The binder covered a mostly helical surface of a DUF4276 domain-containing protein from Cyanophyceae, where charged and polar side chains lay among aromatic rings and a few hydrophobic loop residues. All structures and binding changes described here were computational predictions, not experimental observations.

Target sequence: MAKKIKQIIIALATEGSSDHRFLPNIIQRTFERVAFDDEQDIKIFDPICLPQISGENIREKAKKYAIQAAEKGAMVLCFHADADDKTDKNAFKERINPAFNAIKSDERDLCKNLVAIVPIQMTEAWILADKELLKKELCTNKSDSELAIDKEPESFSNPKETIKNAINKAREGITKRYRNKLKIDDLYSQIGTNIPLSKLESLSSYKKFEEAVRDIFPQLTKVNNIEDNPDET

Starting minibinder, 82 residues: MLTFEEKERRRRRRAIRKQIKENKERFFYRLGILMDRAEAKGVPEEELEDYFIEELGNEDLIVVLREDGLLEEFKRAYRAAQ

In silico complex, binder last:
Amino acid sequence: MAKKIKQIIIALATEGSSDHRFLPNIIQRTFERVAFDDEQDIKIFDPICLPQISGENIREKAKKYAIQAAEKGAMVLCFHADADDKTDKNAFKERINPAFNAIKSDERDLCKNLVAIVPIQMTEAWILADKELLKKELCTNKSDSELAIDKEPESFSNPKETIKNAINKAREGITKRYRNKLKIDDLYSQIGTNIPLSKLESLSSYKKFEEAVRDIFPQLTKVNNIEDNPDET
Amino acid sequence: MLTFEEKERRRRRRAIRKQIKENKERFFYRLGILMDRAEAKGVPEEELEDYFIEELGNEDLIVVLREDGLLEEFKRAYRAAQ
Repeated sequence: MAKKIKQIIIALATEGSSDHRFLPNIIQRTFERVAFDDEQDIKIFDPICLPQISGENIREKAKKYAIQAAEKGAMVLCFHADADDKTDKNAFKERINPAFNAIKSDERDLCKNLVAIVPIQMTEAWILADKELLKKELCTNKSDSELAIDKEPESFSNPKETIKNAINKAREGITKRYRNKLKIDDLYSQIGTNIPLSKLESLSSYKKFEEAVRDIFPQLTKVNNIEDNPDET
Repeated sequence: MLTFEEKERRRRRRAIRKQIKENKERFFYRLGILMDRAEAKGVPEEELEDYFIEELGNEDLIVVLREDGLLEEFKRAYRAAQ
């Protein structure tokens, strides 16, 4: 009997639209690397970015995201929240853990394979993991020090403002006809697609995400093995 | 069948085409900055693509721009603006 190709469908819930532009390719590549390390021949689909939900508490939002994920056939839900702090403790205590508990305790058979993505202090810290890539995207020859990006990525209290300031400094050597085109919004998709995972591995928040993917992966392969063929050896 | 490397390259190039479709002006803006620098350094025409690849750190981007006729479109727009 011919084996069917194993598949993983990923849903993504984020706090902001820029996260939908930045995270999907990183998530897909992380799952692909975990699958490769586990010697699995699995197709990893582009993550499905779920429409953002507003005006509800975190527990109700989480359940609605899990419903949407299930409706789209997702086998795993990646749930993003910025740490907004030097550590991820409050983000887990106040947002991730309540969200995950609400989903897991729901009596419905929802998407219950859950992975947290909690960048420290926010998603933009991951952009700063590859300063050479950032400088190439900004078309600048200025140094890390001149751009004020010469710190560890997770040590910036507001990495979004750090990058906006770096963009302003990079503009100083550019003619007026080009200056107004250089915006942070243009960086998310480009850097998210091109940043090497090896650069992200230096970040505690990325490593925690990668470990969560590795931890959930047996559940994803167990489901695929059942669906493939009970006679499989 | 495609090798893993060929599948990865196709994925990257599809993503690049989508990004160009969404904001072509941004890519022309980056090339304009680099073209000004290339002219200041005296980079010969036949070396421009290699110069762009090195300065952008992204060979797939330049290949896509060339294959889709966008590199020639950029050069025409750049010369017209001079």

Binder helix 1 initially reached target Q28, E32, S189, Q190 and T193, while helix 2 ran across target K136 to C139 and I174 to Q190. Each mutant was made from, and compared with, the best design so far, called the template.

## Mutant 1: F27→M

Binder F27, in helix 2, rested against target Q190. Replacing it with methionine was computed to be neutral, and the template stayed. M27 made no lasting target contact, suggesting that the ring's contact contributed little.

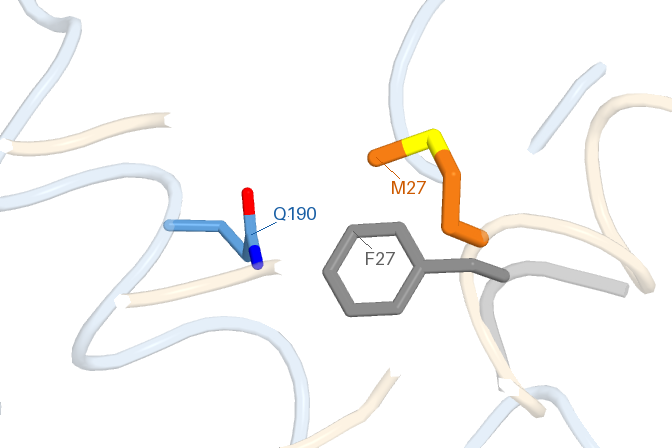
F27→M near target Q190, with the old side chain gray, the new one orange and the target blue. Throughout, dashed lines are the polar contacts of just the one model drawn; the text goes by what most predictions agree on, which may be fewer bonds.

## Mutant 2: E25→K

Binder E25, in helix 2, formed a salt bridge with target K181. Reversing its charge was computed to be strongly unfavorable, leaving no reliable binding pose. Repulsion between the two lysines was a likely cause.

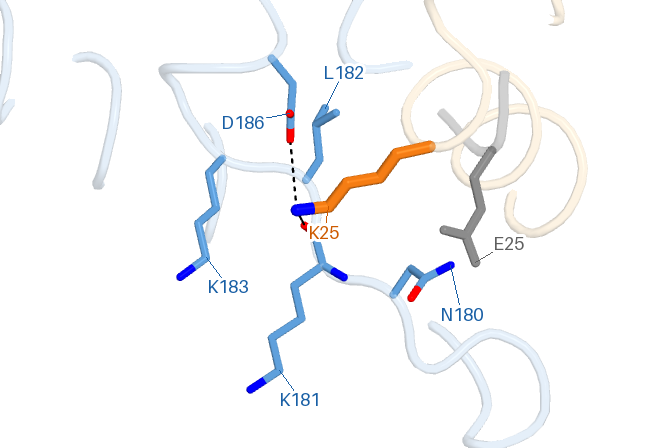
E25→K beside target K181, K183 and D186.

## Mutant 3: E8→R + E54→N + L56→F

In helix 1, binder E8 sat near the similarly charged target E32. In helix 3, E54's backbone hydrogen-bonded to target K136, which binder L56 grazed. The combination was computed to be highly unfavorable. The binder could not be placed with confidence, and no single mutation could be blamed.

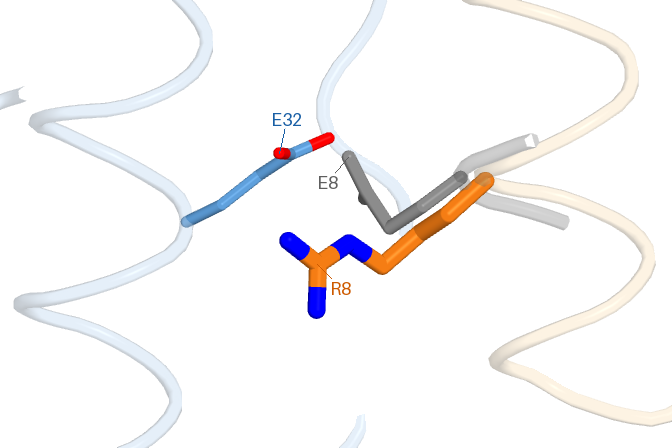
E8→R near target E32, with the mutant laid onto the template's pose.

## Mutant 4: N23→Q + F27→K + R37→E

Binder loop residue N23 brushed target D186. In helix 2, F27 met target Q190 and binder R37 hydrogen-bonded to the backbone of target C139. Together, the mutations were computed to be strongly unfavorable, and the pose became uncertain. Glutamate's inability to donate that hydrogen bond may have contributed.

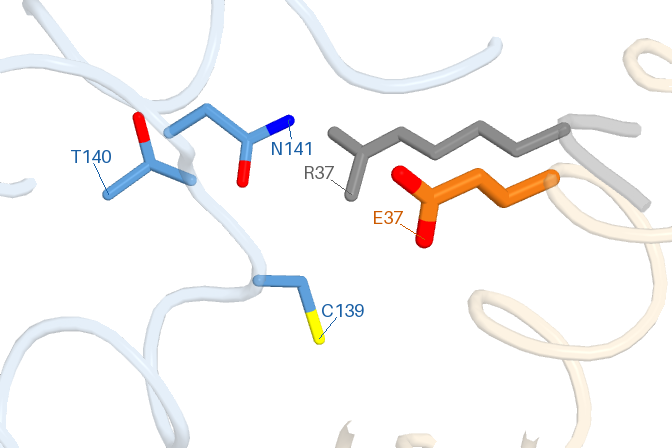
R37→E beside target C139, T140 and N141.

## Mutant 5: Y29→K

Binder Y29, in helix 2, lay against target Y178, K181 and L182. Lysine here was computed to be favorable, and this mutant became the template. K29 still met target Y178 and K181, plausibly through its hydrocarbon stem, but no longer L182. These contacts did not explain the gain.

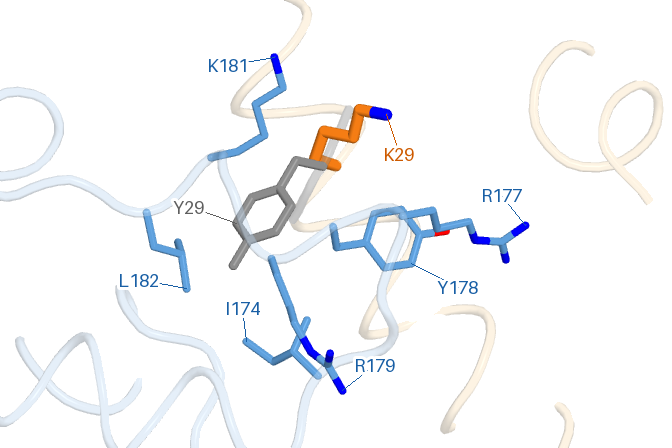
Y29→K among target Y178, K181 and L182.

## Mutant 6: R11→Y

In the new template, binder R11 in helix 1 leaned on target R29. Tyrosine was computed to be very unfavorable, with no dependable pose. Losing the arginine's charge or flexibility may have mattered in this background, but there were no contacts to confirm it.

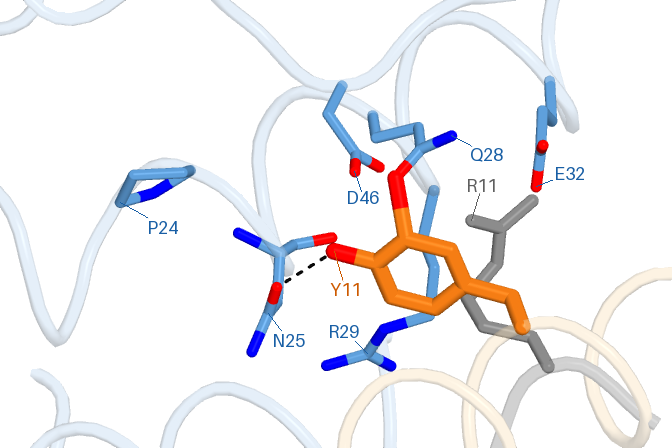
R11→Y near target N25, Q28, R29 and E32.

## Mutant 7: F4→W

Binder F4, early in helix 1, nestled against target E32, R33 and F36. The larger ring was computed to be unfavorable. W4 kept those partners, but binder R12 lost contact with target T193, so the extra bulk may have shifted the helix.

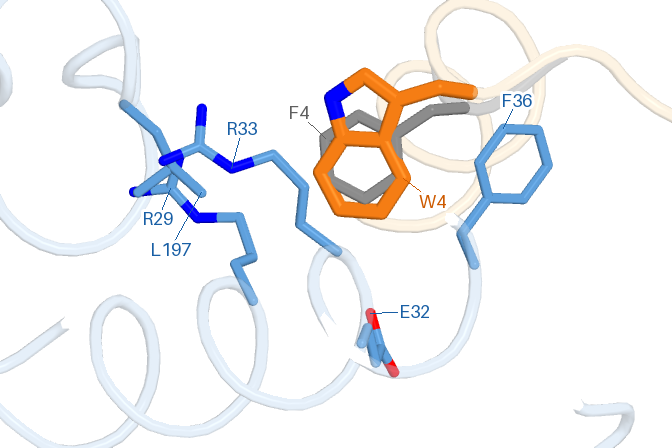
F4→W against target E32, R33 and F36.

## Mutant 8: L56→F

Binder L56, in helix 3, only skimmed target K136. Phenylalanine alone was computed to be strongly unfavorable, and no convincing complex emerged. So slight a contact did not explain the loss; the ring perhaps disturbed the binder's own packing.

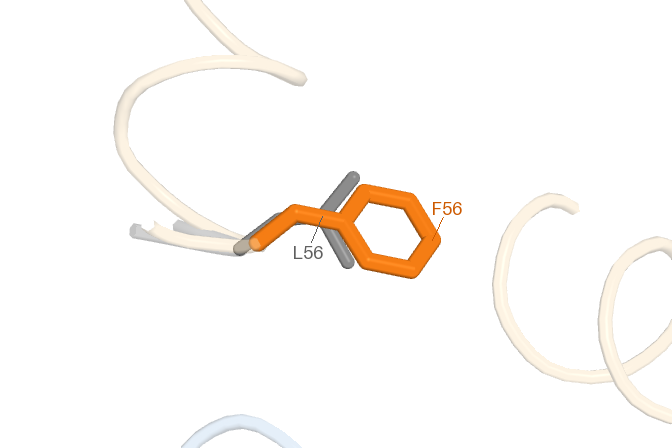
L56→F, with no target residue close enough to be drawn.

## Mutant 9: K75→Y

Binder K75, in helix 5, had no persistent target contact. The mutation was computed to be neutral and was not kept. Y75 also stayed off the interface, although binder Q19, E25 and R26 lost interactions with target Q190, K181 and D186, respectively, apparently at little cost.

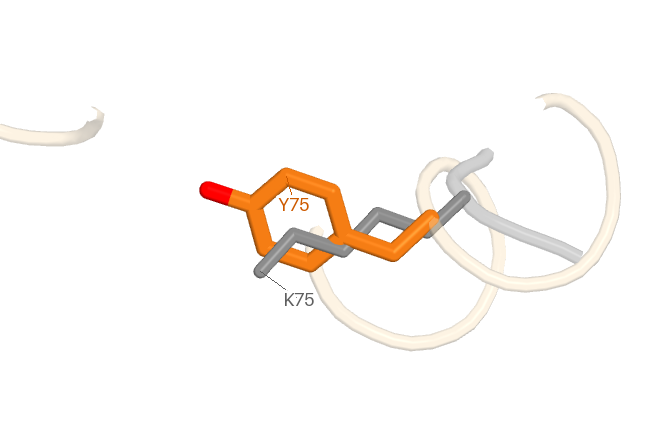
K75→Y, with no target residue near enough to show.

## Mutant 10: K7→R + R11→Y + L56→K

In helix 1, binder K7 lightly touched target F36 and binder R11 met target R29; L56 in helix 3 grazed target K136. This set was computed to be highly unfavorable, leaving the pose unresolved. R11→Y had done similar harm alone and might have sufficed.

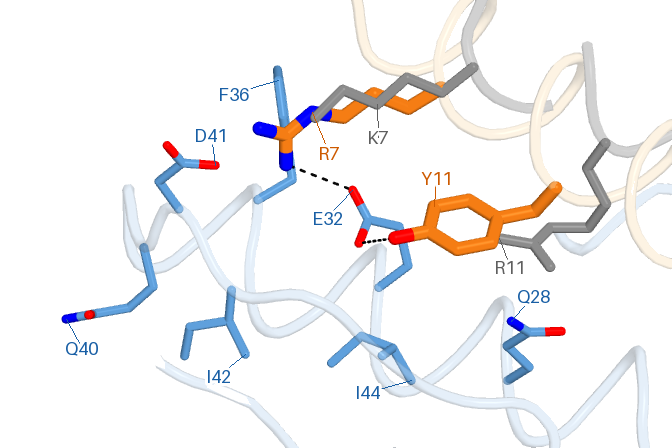
R11→Y and K7→R near target Q28, E32 and F36.

## Mutant 11: E25→K

The helix 2 salt bridge from binder E25 to target K181 persisted in the K29 template. Here too, reversal was computed to be strongly unfavorable and gave no trustworthy pose, consistent with charge repulsion.

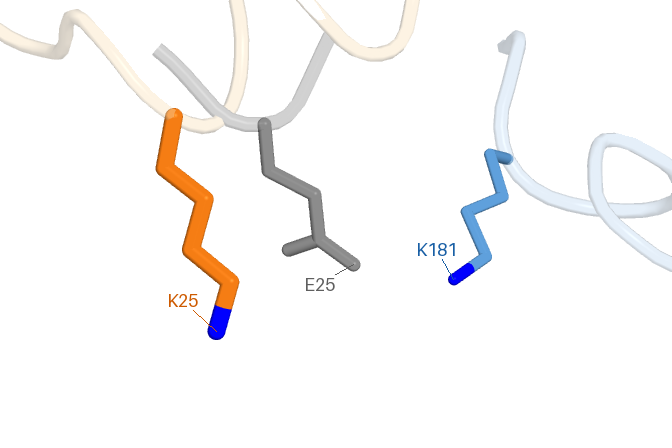
E25→K beside target K181.

## Mutant 12: E8→Y + I33→S + L56→A

Binder E8 in helix 1 formed a salt bridge with target R29, near target E32. Binder I33 in helix 2 sat against target C139, I174 and Y178, and binder L56 brushed target K136. The trio was computed to be very unfavorable, with no reliable placement. Losing the salt bridge, putting a small polar residue on a hydrophobic patch, or loosening helix 3 could each have contributed.

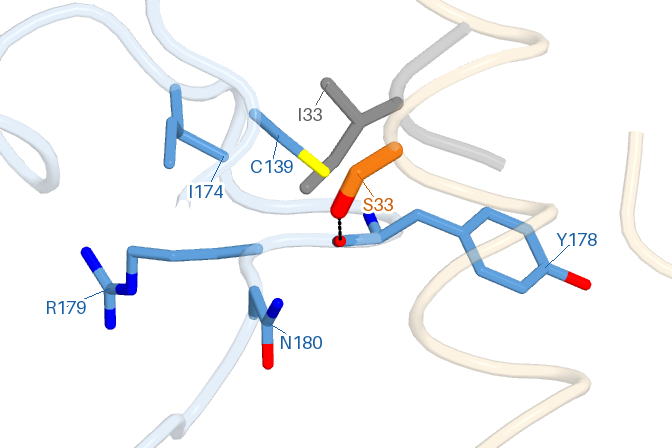
I33→S near target C139, I174 and Y178.

## Mutant 13: R11→Y + K29→F + D36→L

Binder R11 in helix 1 touched target R29. In helix 2, K29 met target Y178 and K181, while binder D36 formed a salt bridge with target R177. The combination was computed to be favorable and became the template.

Binder Y11 hydrogen-bonded to target N25 and lay against N25, Q28, R29 and T193. Binder F29 covered target Y178, K181 and L182, binder L36 joined it on Y178, and binder R37 gained a hydrogen bond to the backbone of target G173. Binder E8 also no longer sat near target E32. Broader hydrophobic coverage probably helped, but no mutation could be credited alone. Given its earlier cost, Y11 appeared to depend on its companions.

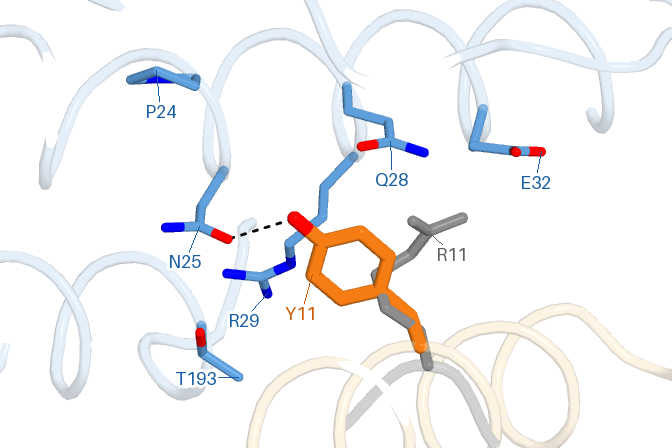
R11→Y among target N25, Q28, R29 and T193.

## Mutant 14: R30→E + G32→A + I33→V

In helix 2, binder R30 formed a salt bridge with target E137, hydrogen-bonded to the target K136 backbone and touched C139. Binder G32 grazed target Y178, and binder I33 met target C139, I174 and Y178. The changes were computed to be strongly unfavorable.

Binder E30 kept target C139 but brought negative charge close to E137. Binder A32 now pressed on target Y178, which the shorter V33 no longer reached, and binder R37 lost its bond to target G173. Repulsion and thinner packing were plausible causes.

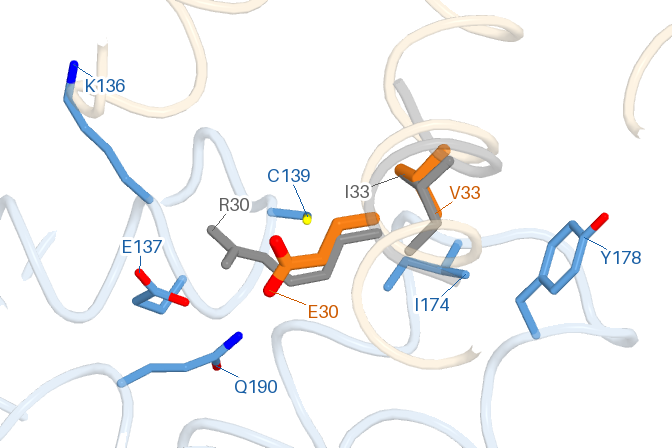
R30→E and I33→V near target E137, C139, I174 and Y178.

## Mutant 15: E8→K + F29→A + E55→A

Binder E8 in helix 1 paired with target R29, F29 in helix 2 covered target Y178, K181 and L182, and E55 in helix 3 skimmed target K136. This mutant was computed to be unfavorable. Binder K8 had no stable partner, A29 lost target L182, and A55 remained peripheral. Binder F4 also lost target E32 and R33, and binder Y11 lost target R29, suggesting that helix 1 had loosened.

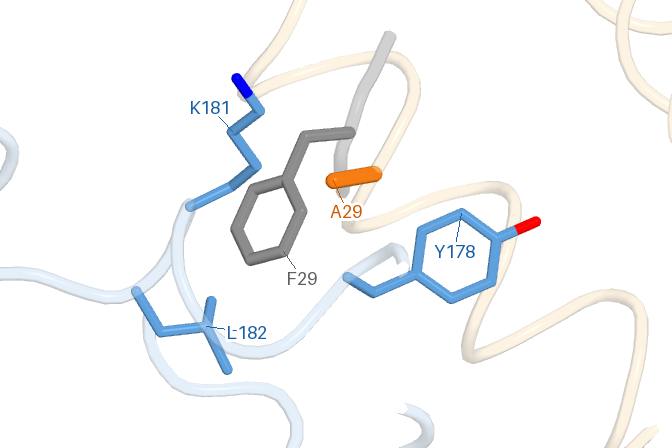
F29→A beside target Y178, K181 and L182.

## Mutant 16: F4→W + R30→Y + N58→Y

Binder F4 in helix 1 met target E32, R33 and F36, R30 in helix 2 engaged target K136, E137 and C139, and binder loop residue N58 brushed target N194. The result was computed to be neutral, so the template stayed.

W4 kept the same partners. Binder Y30 hydrogen-bonded to the side chain and backbone of target E137 and lay against L182, D186 and Q190. Binder Y58 touched target K136 and hydrogen-bonded to E137. Binder R12, R26 and I33 gained contacts while Q19, R26 and F27 lost others, so gains and losses may have cancelled.

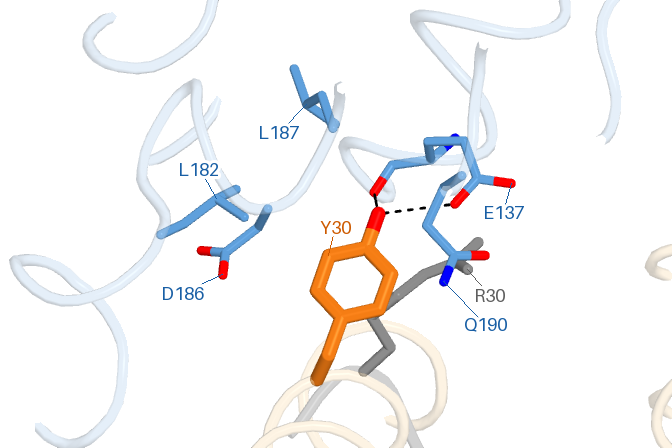
R30→Y near target E137, L182, D186 and Q190, with the template laid onto the new pose.

## Mutant 17: F4→V

Binder F4 still rested on target E32, R33 and F36. Valine was computed to be highly unfavorable, leaving no credible pose. It was probably too short to span this patch, and its branching may have suited helix 1 poorly.

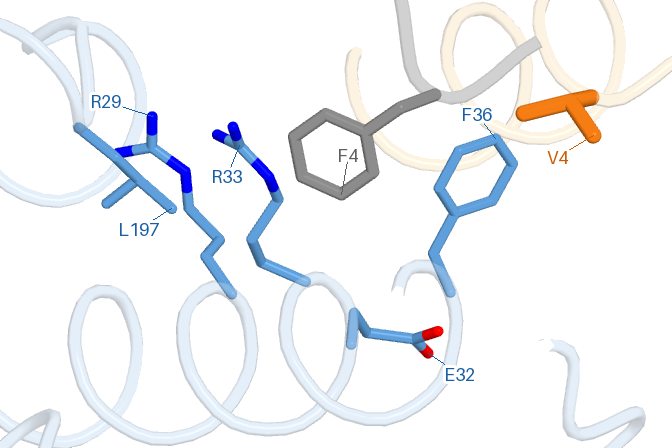
F4→V near target E32, R33 and F36, with the mutant laid onto the template's pose.

## The resulting design and the target's preferences

Mutant 13 was the best design, with predicted binding far better than the start. It carried R11→Y + Y29→F + D36→L, position 29 having passed through lysine.

Final sequence: MLTFEEKERRYRRRAIRKQIKENKERFFFRLGILMLRAEAKGVPEEELEDYFIEELGNEDLIVVLREDGLLEEFKRAYRAAQ

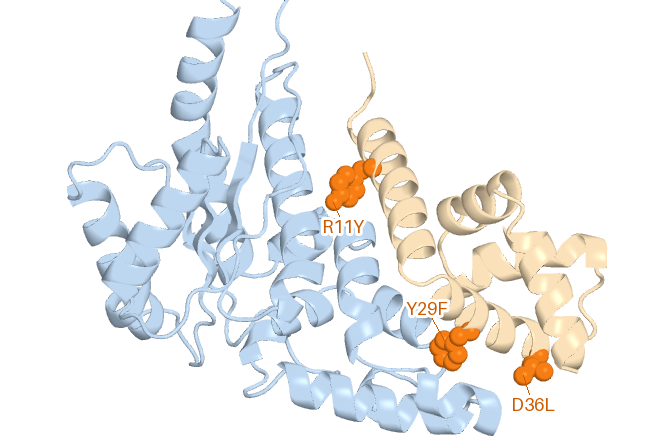
The final complex, with the target pale blue, the binder pale orange and side chains that differ from the start as orange spheres.

On binder helix 1, the predictions favored phenylalanine at position 4 against target F36, over both tryptophan and valine. The best design also had acidic E8 facing target R29 and polar Q19 bonding to target S189, Q190 and T193. Binder Y11 was favored only alongside F29 and L36.

On helix 2, they favored an acid at position 25 opposite target K181, and hydrophobic residues at 29, 33 and 36 around target Y178, although lysine also served at 29. Binder R30 and R37 donated hydrogen bonds to the target backbone, with tyrosine tolerated at 30 in combination.

The predictions argued against lysine at binder position 25 and phenylalanine at 56. Less certainly, because the evidence came from combined mutations, they disfavored acids at 30 or 37, smaller residues at 33, and replacing E8.